Scientist: The target is DNA primase DnaG from Nanoarchaeum equitans: MAKFAPVQYKYIIKAEFEIDGIVDREDIIGAIFGQTEGLLGMELDLRELQKQGKLGRIEVEYKRVGNKTIGTITIPTSLKAVETSLIAAAIETVDRVGPAKARFRVKEIVDVRSSKREYIRNRAKELFVQLLSKTAPDIEELRRELEEAYYSKQLIEYGEEKLPAGPLVEKSDEIILVEGRADVVNLVKHGILNVLGMNGINIPKSVVELSKRKKVTLFIDGDRGGELVLRNLLAAGADIDYVAVAPPGREVEELTNKEILKALKSKIPLEQYIKNLRISINNDENKEKYKELLSKVFDTKKAIVFDEQFNIIDEKPLEEIDKLPSAYGIAIDKILDNETYAKIKGKYQLILALDSNVNAQERVITLKDIQ

The starting nanobody, numbered sequentially rather than by an antibody scheme, is: EVQLVESGGGVVQPGGSLRLSCAASGFSFSSYYLYWYRQAAGIERELIASISRGGTTNYVDSVKGRFTISRDNSENTMYLQMNSLRAEDTGLYYCAAKSYLYGWNPQLYEYWGQGTLVTVSS

Modelled complex:
């Protein structure tokens, strides 16, 4: 299957542009895709919507007047009015085409099912464009707020802890367990209704109890933080049956429909997941060097930085960790917490610690990982 | 090593011609917009010509009709043919290559040459 979306479009976005230079058609289209990327999140990414058939081919008509390029674009969409209005507003933020400054202005949104195109300059388009242009400098935050408000009506509260949940969590024989509310909202948005979220570090008693009655798939981020969530659940006595993992470097709350379904389809039994983790560490050619460095720092109250050959470059007391130079890696005589991570974030590619309570961007290896 | 190296500058009489070249090493021109800038003494550097990835050219009015920008992606080289040179064309000529990576973390990449001197005097 190449395309999913229906053939019939619901709306046509028509926008005018003026560009202070001579540019290629491909650059106009590229600027629209490129400068809107990330503004409305992955679900309203124009390139992805086009691949899904929910956004038609962008048609460009233009003429050259002096040193300027002036014209119109036409974008068909099968999306609903709200999403279409958000996309139209995002197009007005495009301010550059190639090397040239540009100005885009949405002229109208035409309702394809209606014979009255004038209706498309309707109140919804104007309200959304005005709102975005005047009040919301952070479009990604605004999009998140709108989605959260829209889909929160479908959530229920589960247990004494009032955990965020999809409406089918109690009726389903299987549940999908996720870390927090944002994850639940994202899964419900994509039609996964048997989902239950957790809050914070402490594992809710209601989750442990439910896990003993139902089949549980833990759906975790593709980083170290997801592994910590699993460890805490097992320590609390939860009965986890399967693990699904977001792509490397991705969080469950930001996944597209395709990524969610692929990850859930590729879930594996817990025992196999744990075995795979042990194999990955044991295959690391540098495992003995990690042990050696952690042994050198253990119970010293110091941090040691090292190069790609694992030669020690510098060492300082933990209180002076922010004064250590950037390097390939750092080993610390401490559990990696948020305060310590804030002082070393971005300075190293590898962090060796006694344990970790942090969802770090860098690779983190702990004493437990090298046993 | 990534480099842009201009060549072809020199001294020429008014009405004469010069052909400037800009050669890239360490990267391919094909994904880049290419530019010639000019800096006269005491003046800020100004864009005088550009050529898109697809070959669309643009010129400032002061050089239009006299200068021709071109690119040869297979030779990783850009050119500026300068005809009917005037005293006010005197200056240091820079090439630049710019690419805008769209996507997850959009980034503008730009590379600059060191410049080649053009002197138009009688």
């Amino acid at each position: 299957m190449a395309k999913f979306a229906p053939v019939q479009y619901k709306y046509i976005i028509k926008a005018e542009f003026e560009i202070d230079g001579i540019v290629d058609r491909e650059d106009i289209i590229g600027a629209i895709f490129g400068q809107t990327e990330g503004l409305l999140g992955m679900e309203l990414d124009l390139r992805e919507l086009q691949k899904q058939g929910k956004l038609g081919r962008i048609e460009v008509e233009y003429k050259r007047v002096g040193n300027k390029t002036i014209g119109t674009i036409t974008i068909p969409t099968s999306l609903k009015a709200v999403e279409t209005s958000l996309i139209a507003a995002a197009i007005e933020t495009v301010d550059r085409v190639g090397p040239a400054k540009a100005r885009f202005r949405v002229k109208e949104i035409v309702d394809v099912r209606s014979s009255k195109r004038e209706y498309i300059r309707n109140r919804a388009k104007e309200l959304f464009v005005q709102l975005l242009s005047k009040t919301a400098p952070d479009i990604e935050e605004l999009r998140r707020e709108l989605e959260e408000a829209y889909y929160s009506k479908q959530l229920i509260e589960y247990g004494e802890e009032k955990l965020p949940a999809g409406p089918l969590v109690e009726k389903s024989d299987e549940i999908i367990l996720v870390e927090g509310r944002a994850d639940v909202v994202n899964l419900v948005k994509h039609g996964i209704l048997n989902v239950l979220g957790m809050n914070g570090i402490n594992i809710p008693k209601s989750v442990v109890e439910l896990s003993k009655r139902k089949k549980v798939t833990l759906f975790i981020d593709g980083d170290r933080g997801g592994e910590l969530v699993l460890r805490n659940l097992l320590a609390a006595g939860a009965d986890i049956d399967y693990v699904a993992v977001a792509p490397p470097g991705r969080e469950v709350e930001e996944l597209t429909n395709k990524e969610i379904l692929k990850a859930l389809k590729s879930k594996i039994p817990l025992e196999q997941y744990i075995k795979n983790l042990r194999i990955s560490i044991n295959n690391d050619e540098n495992k003995e060097k990690y042990k050696e460095l952690l042994s050198k720092v253990f119970d010293t109250k110091k941090a040691i930085v090292f190069d790609e050959q694992f030669n020690i470059i510098d060492e300082k007391p933990l209180e002076e960790i922010d004064k250590l130079p950037s390097a390939y890696g750092i080993a610390i005589d401490k559990i990696l917490d948020n305060e310590t991570y804030a002082k070393i974030k971005g300075k190293y590619q590898l962090i060796l610690a006694l344990d970790s309570n942090v969802n770090a961007q860098e690779r983190v290896i702990t004493l437990k990982d090298i046993q | 090593e990534v480099q842009l190296v201009e060549s072809g500058g020199g001294v020429v009489q008014p009405g004469g011609s010069l052909r400037l070249s800009c050669a890239a090493s360490g990267f391919s021109f094909s994904s880049y917009y290419l530019y010639w800038y000019r800096q006269a003494a005491g003046i800020e550097r100004e864009l005088i010509a550009s050529i898109s990835r697809g070959g669309t050219t643009n010129y400032v009015d002061s050089v239009k009709g006299r200068f021709t920008i071109s690119r040869d992606n297979s030779e990783n080289t850009m050119y500026l043919q300068m005809n009917s040179l005037r005293a006010e064309d005197t200056g240091l000529y820079y090439c630049a290559a710019k690419s805008y990576l769209y996507g997850w973390n959009p980034q503008l990449y730009e590379y600059w040459g060191q410049g080649t001197l053009v002197t138009v005097s009688s």

Colleague: All structures and binding outcomes here are computed, with no measurements behind them.

Scientist: I only have budget for mutants that improve binding. Does W104F with N105E qualify?

Colleague: It doesn't; predicted binding stays just as poor. The nanobody has no reliable placement on the target with or without these CDR3 edits, so the starting sequence remains our template, the design we build on.

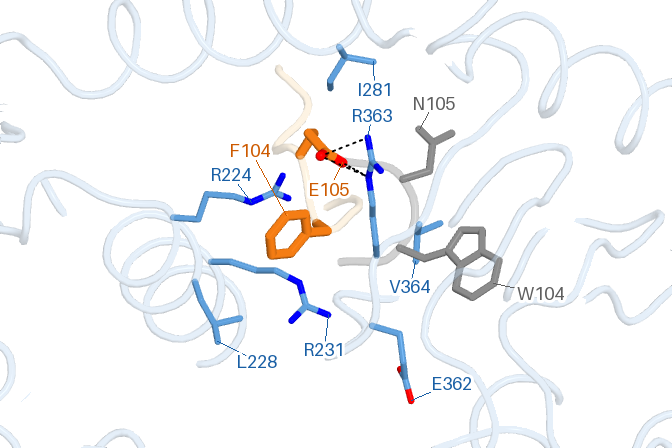
W104F and N105E near target R224, L228 and R231, with old side chains gray, new ones orange and target residues blue. Only one of the repeated predictions is pictured each time, with dashes for its possible hydrogen bonds; some don't hold up in repeat predictions, and the text doesn't count them.

Scientist: True or false: T56E in CDR2 with W104F strengthens binding.

Colleague: False; the prediction is equally poor. There is still no trustworthy interface to interpret, and neither edit is kept.

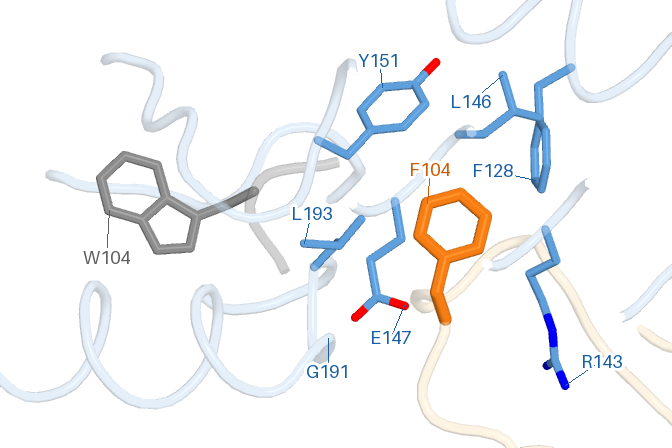
W104F with target F128, R143 and Y151.

Scientist: Does T56E with L101T in CDR3 make the binder less effective?

Colleague: No, it is predicted to be far more effective. A credible pose appears, with binder E56 forming a salt bridge to target R64, while binder T101 makes no lasting contact. The charge pairing plausibly helps, but T56E did not suffice alongside W104F, so credit goes to the pair. This becomes the template.

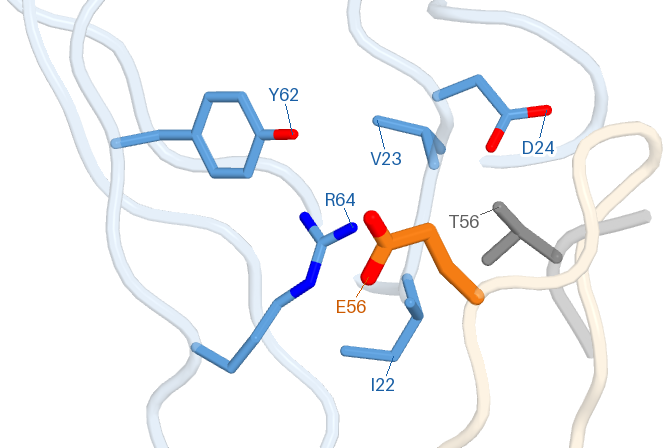
T56E with target I22, D24 and R64.

Scientist: Do G54K, T101L and W104F together earn a place in my budget?

Colleague: They don't; predicted binding falls sharply, and the pose becomes unreliable. In the template, the backbone of CDR2's G54 hydrogen-bonds to target D24, while the other two positions have no stable contact. Lysine may disturb that loop, or restoring leucine may undo the earlier gain. We keep the template.

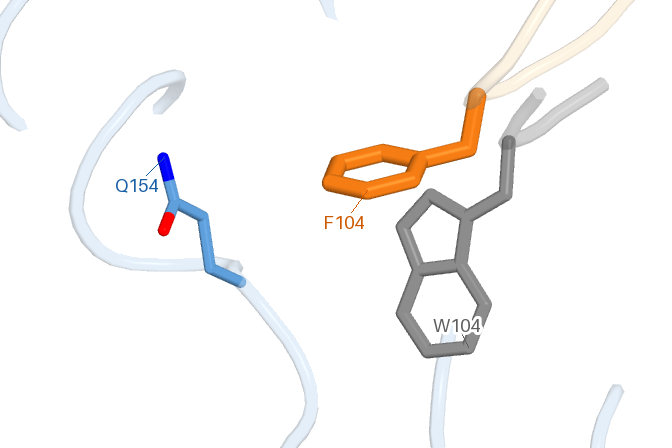
W104F with target Q154.

Scientist: True or false: E56Y with W104K strengthens binding.

Colleague: True, modelled binding improves slightly. The pose shifts, and binder position 56 trades its salt bridge for packing against target I22 and R64. An aromatic ring can lie against both isoleucine and arginine, which may compensate for the lost charge. Binder K104, like the tryptophan, has no consistent partner. Both edits carry forward.

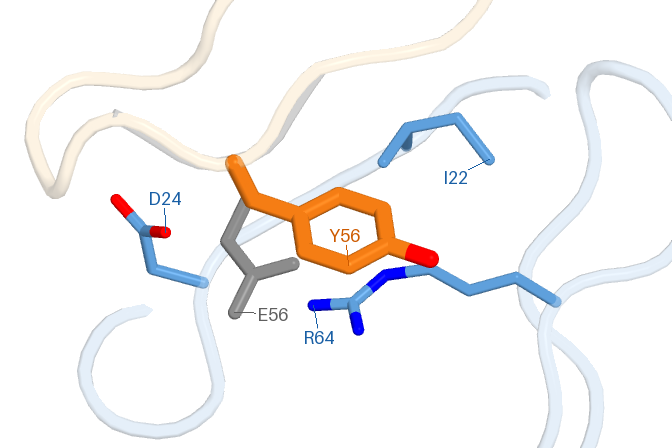
E56Y with target I22, D24 and R64.

Scientist: Do Y56E and Y100W render the binder less effective?

Colleague: No, about equally effective in the prediction. Binder E56 regains the bridge to target R64 but lies near the negative D24. In CDR3, Y100 rests against target R96 and G98, whereas tryptophan meets D27, G98 and P99. As the pose moves, binder Y102 exchanges target A31, Q35 and G98 for hydrogen bonds to G34 and R47. These trades seem to cancel, and the template stands.

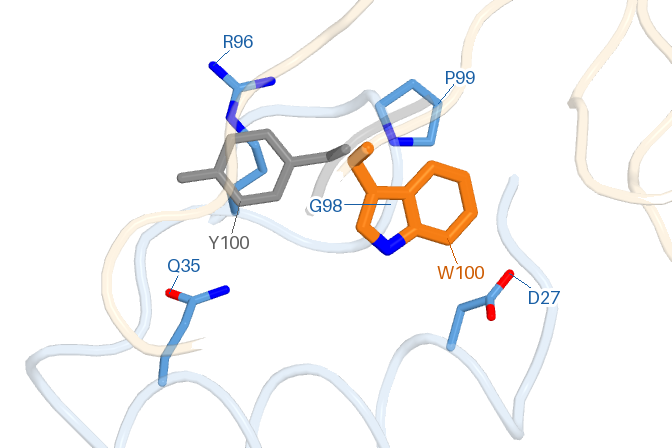
Y100W with target D27, R96, G98 and P99.

Scientist: Is R53N with K104E worth paying for?

Colleague: No; computed binding is far weaker, with no dependable pose. The template's R53, in CDR2, makes a salt bridge to target D27 and a backbone hydrogen bond to D24. Removing a positive charge beside that acidic patch is a plausible cause, though K104E also makes the binder more negative and could share the blame. Both are dropped.

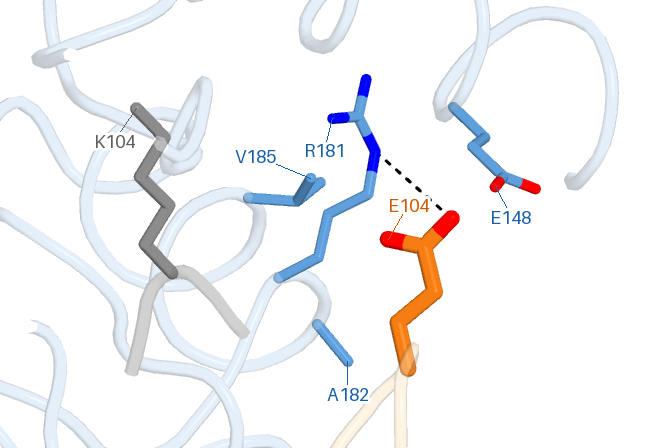
K104E with target E148, R181 and V185.

Scientist: True or false: G54S with Y56E strengthens binding.

Colleague: True, by a slight predicted margin. Binder S54 keeps the backbone hydrogen bond to target D24 and adds one through its hydroxyl. In a shifted pose, binder E56 replaces the tyrosine's packing with the bridge to target R64, again close to D24. A small donor seems suited to that aspartate, although its effect isn't isolated. Both edits enter the template.

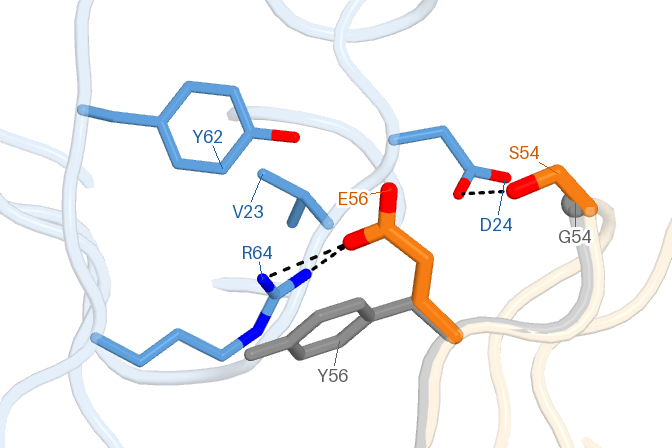
Y56E and G54S with target D24, Y62 and R64.

Scientist: Do S52T, N58Y and A97R make the binder less effective?

Colleague: Yes, far less, according to the prediction. In the template's CDR2, S52 hydrogen-bonds to target D24, and N58 touches target I22 and hydrogen-bonds to N67. Binder A97, at the base of CDR3, has no regular target contact. The mutant can't be placed with confidence, so contacts don't identify the culprit. The template is unchanged.

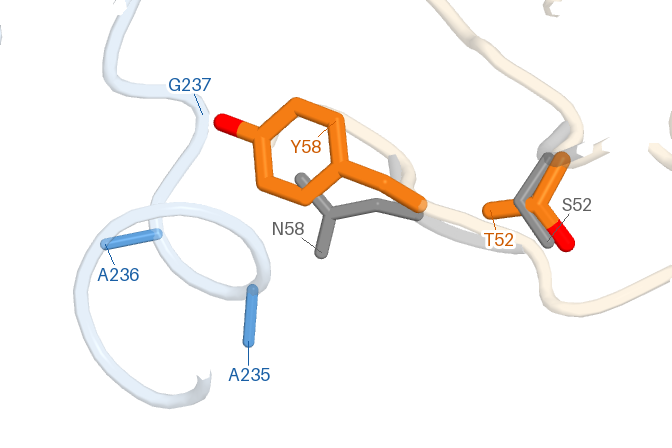
N58Y and S52T with target A235, A236 and G237.

Scientist: Does the combination of S28T, S50Y, S52T and N58Y qualify for my budget?

Colleague: It qualifies; predicted binding goes up, and all four are kept. The pose adjusts, with binder T52 retaining the hydrogen bond to target D24 while packing against I22 and D24. Binder Y58 gives up a hydrogen bond but lies across target I22, G66 and N67. Binder Y50 packs against and hydrogen-bonds to target I22 and N67, while T28 in CDR1 stays unengaged.

Better coverage of the target's hydrophobic I22 may explain the gain. Since S52T and N58Y are tolerated here, suspicion for the previous loss falls on A97R.

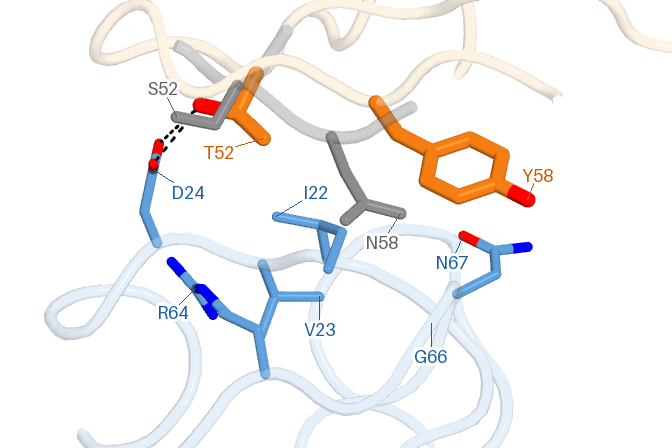
N58Y and S52T with target I22, D24, G66 and N67.

Scientist: True or false: L34M in CDR1 strengthens binding.

Colleague: False; modelled binding gets weaker. Neither side chain steadily touches the target. Elsewhere, binder Y102 loses its packing against target G34, and the binder's N-terminus meets target K343, with E1 near the like-charged target E339. Any effect seems indirect, and the contacts don't establish its cause. Leucine stays.

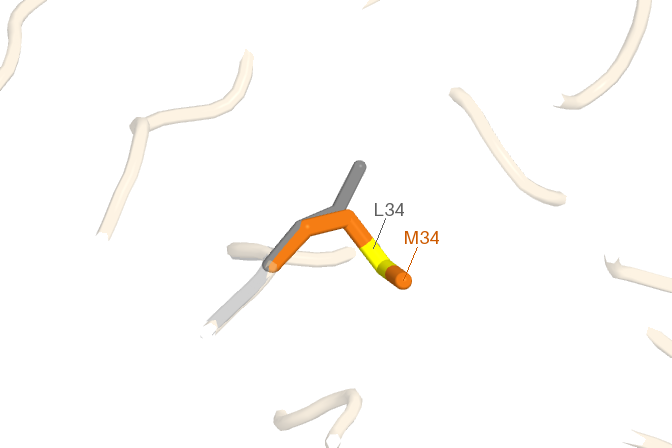
L34M, with no target residue near enough to draw.

Scientist: Do Y50S and E110D leave the binder less effective?

Colleague: No, slightly more effective, as computed. Binder S50 only grazes target I22, giving up the tyrosine's packing and hydrogen bonds, and CDR3 position 110 has no persistent contact either way. The contacts don't explain the gain, but they suggest Y50 is dispensable. This mutant is the new template.

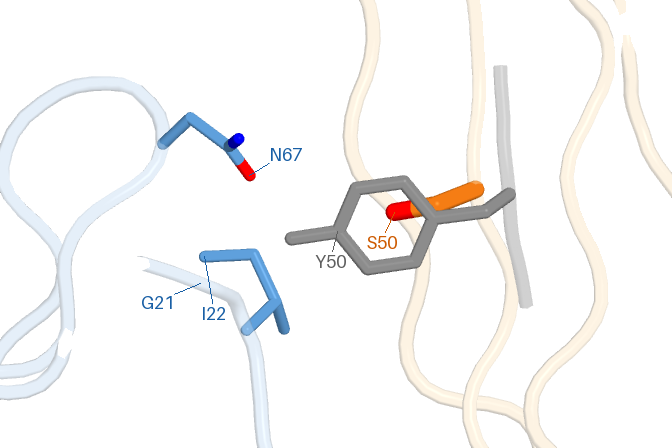
Y50S with target G21, I22 and N67.

Scientist: Would T52L justify the expense?

Colleague: It wouldn't; predicted binding is flat. Leucine keeps threonine's packing against target I22, V23 and D24 but cannot make its hydrogen bond. Binder S54 also loses its backbone bond to target D24, while binder R53 gains a salt bridge there, perhaps compensating. We retain threonine.

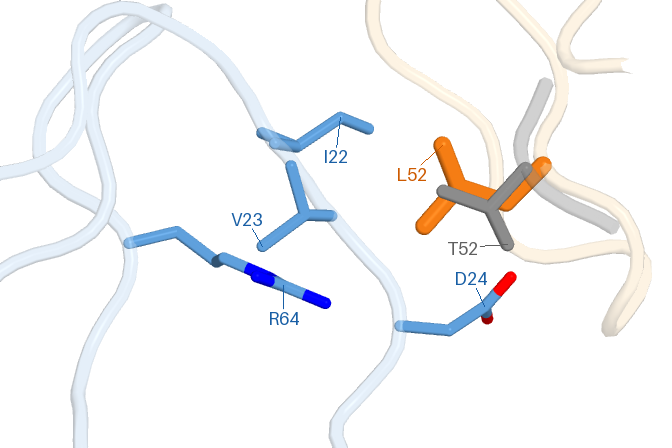
T52L with target I22, V23 and D24.

Scientist: True or false: S50M with D110E strengthens binding.

Colleague: False; expected binding is essentially unchanged. Methionine packs against target I22 where serine hardly reaches, and binder position 110 remains without a partner. Binder K104 and N105 also pick up target N311. Extra contact again brings no evident benefit, so the template holds.

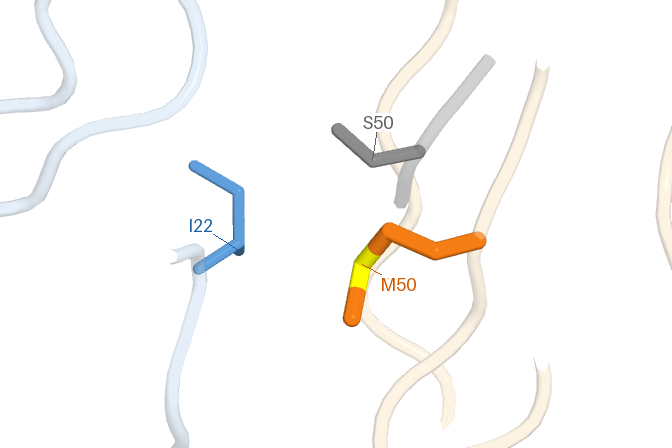
S50M with target I22.

Scientist: Do L34M, G55D and D110E render the binder less effective?

Colleague: No, it is predicted to be equally effective. None of these positions, including 55 in CDR2, holds a target contact before or after. Binder E56 adds packing against target R64 and is no longer close to D24. That might offset a cost from L34M, but the edits can't be separated, and none is adopted.

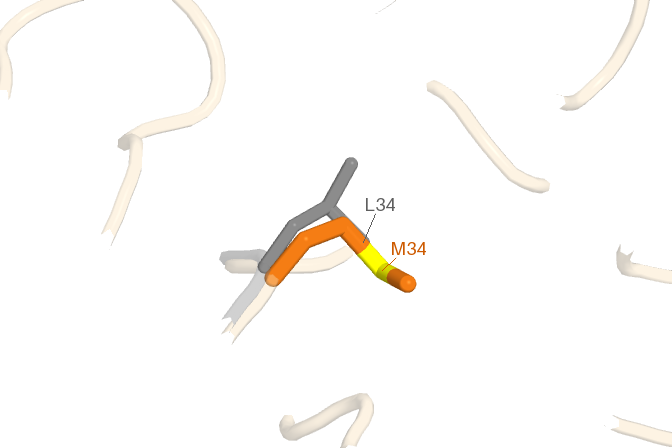
L34M, with no target residue within drawing distance.

Scientist: Does L34M with K98M and D110E make the budget?

Colleague: It doesn't; computed binding is level. At CDR3 position 98, methionine rests against target P99 just as lysine does, suggesting that this contact uses the chain's nonpolar length more than its charge. The other two edits add no direct contact, and the template stays.

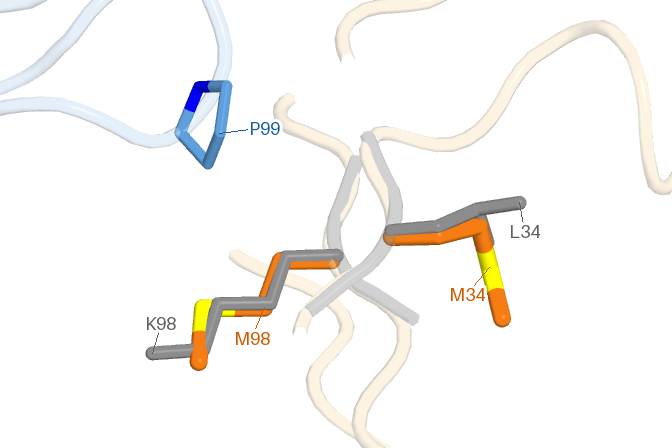
K98M and L34M with target P99.

Scientist: True or false: L34M, T101R and L108E together strengthen binding.

Colleague: False; predicted binding barely moves. CDR3 position 108 swaps leucine's packing against target P99 for a salt bridge to R96, possibly an even exchange. Binder positions 34 and 101 remain unengaged. These edits aren't kept.

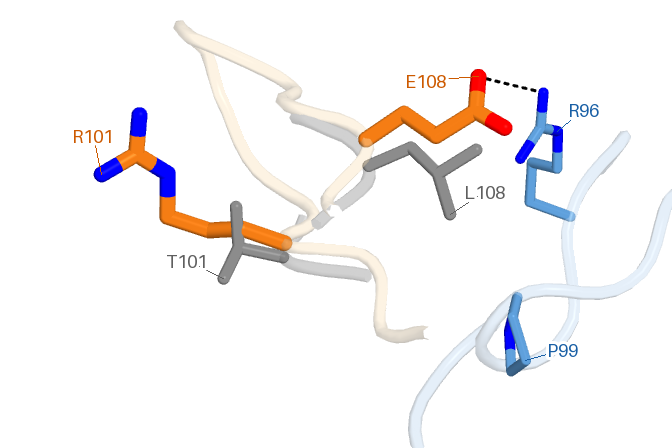
L108E and T101R with target R96 and P99.

Scientist: Which design comes out best overall?

Colleague: The template reached with Y50S and E110D, which is predicted to bind far better than the start and has a confidently modelled interface. It carries S28T, S52T, G54S, T56E, N58Y, L101T, W104K and E110D: EVQLVESGGGVVQPGGSLRLSCAASGFTFSSYYLYWYRQAAGIERELIASITRSGETYYVDSVKGRFTISRDNSENTMYLQMNSLRAEDTGLYYCAAKSYTYGKNPQLYDYWGQGTLVTVSS

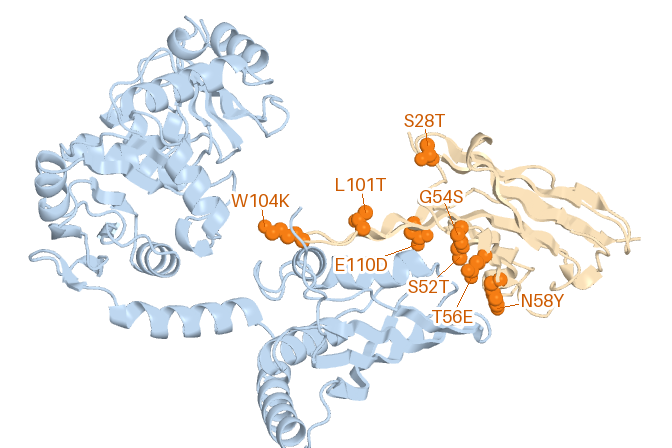
The whole final complex, with the target pale blue, the binder pale orange and side chains that differ from the start as orange spheres.

Scientist: So what does this target want from a binder?

Colleague: The predictions favor hydrogen-bond donors and a positive charge facing target D24 and D27, supplied by binder Y33, T52, R53 and S54, although leucine also serves at 52. They favor covering target I22, with binder Y58 extending across target G66 and N67. Binder position 56 can meet target R64 with either a glutamate's charge or a tyrosine's ring.

In CDR3, they favor aromatic and aliphatic packing: binder Y100 against target R96 and G98, binder Y102 against the target helix at A31, G34 and Q35, and binder K98 and L108 against target P99. Tryptophan at 100, methionine at 98 and glutamate at 108 appear tolerated in the combinations tried.

They argue against the combinations containing G54K, R53N or A97R, though none of those edits is tested alone, and against L34M by itself. A larger side chain at binder position 50 adds contacts but appears unnecessary for predicted binding.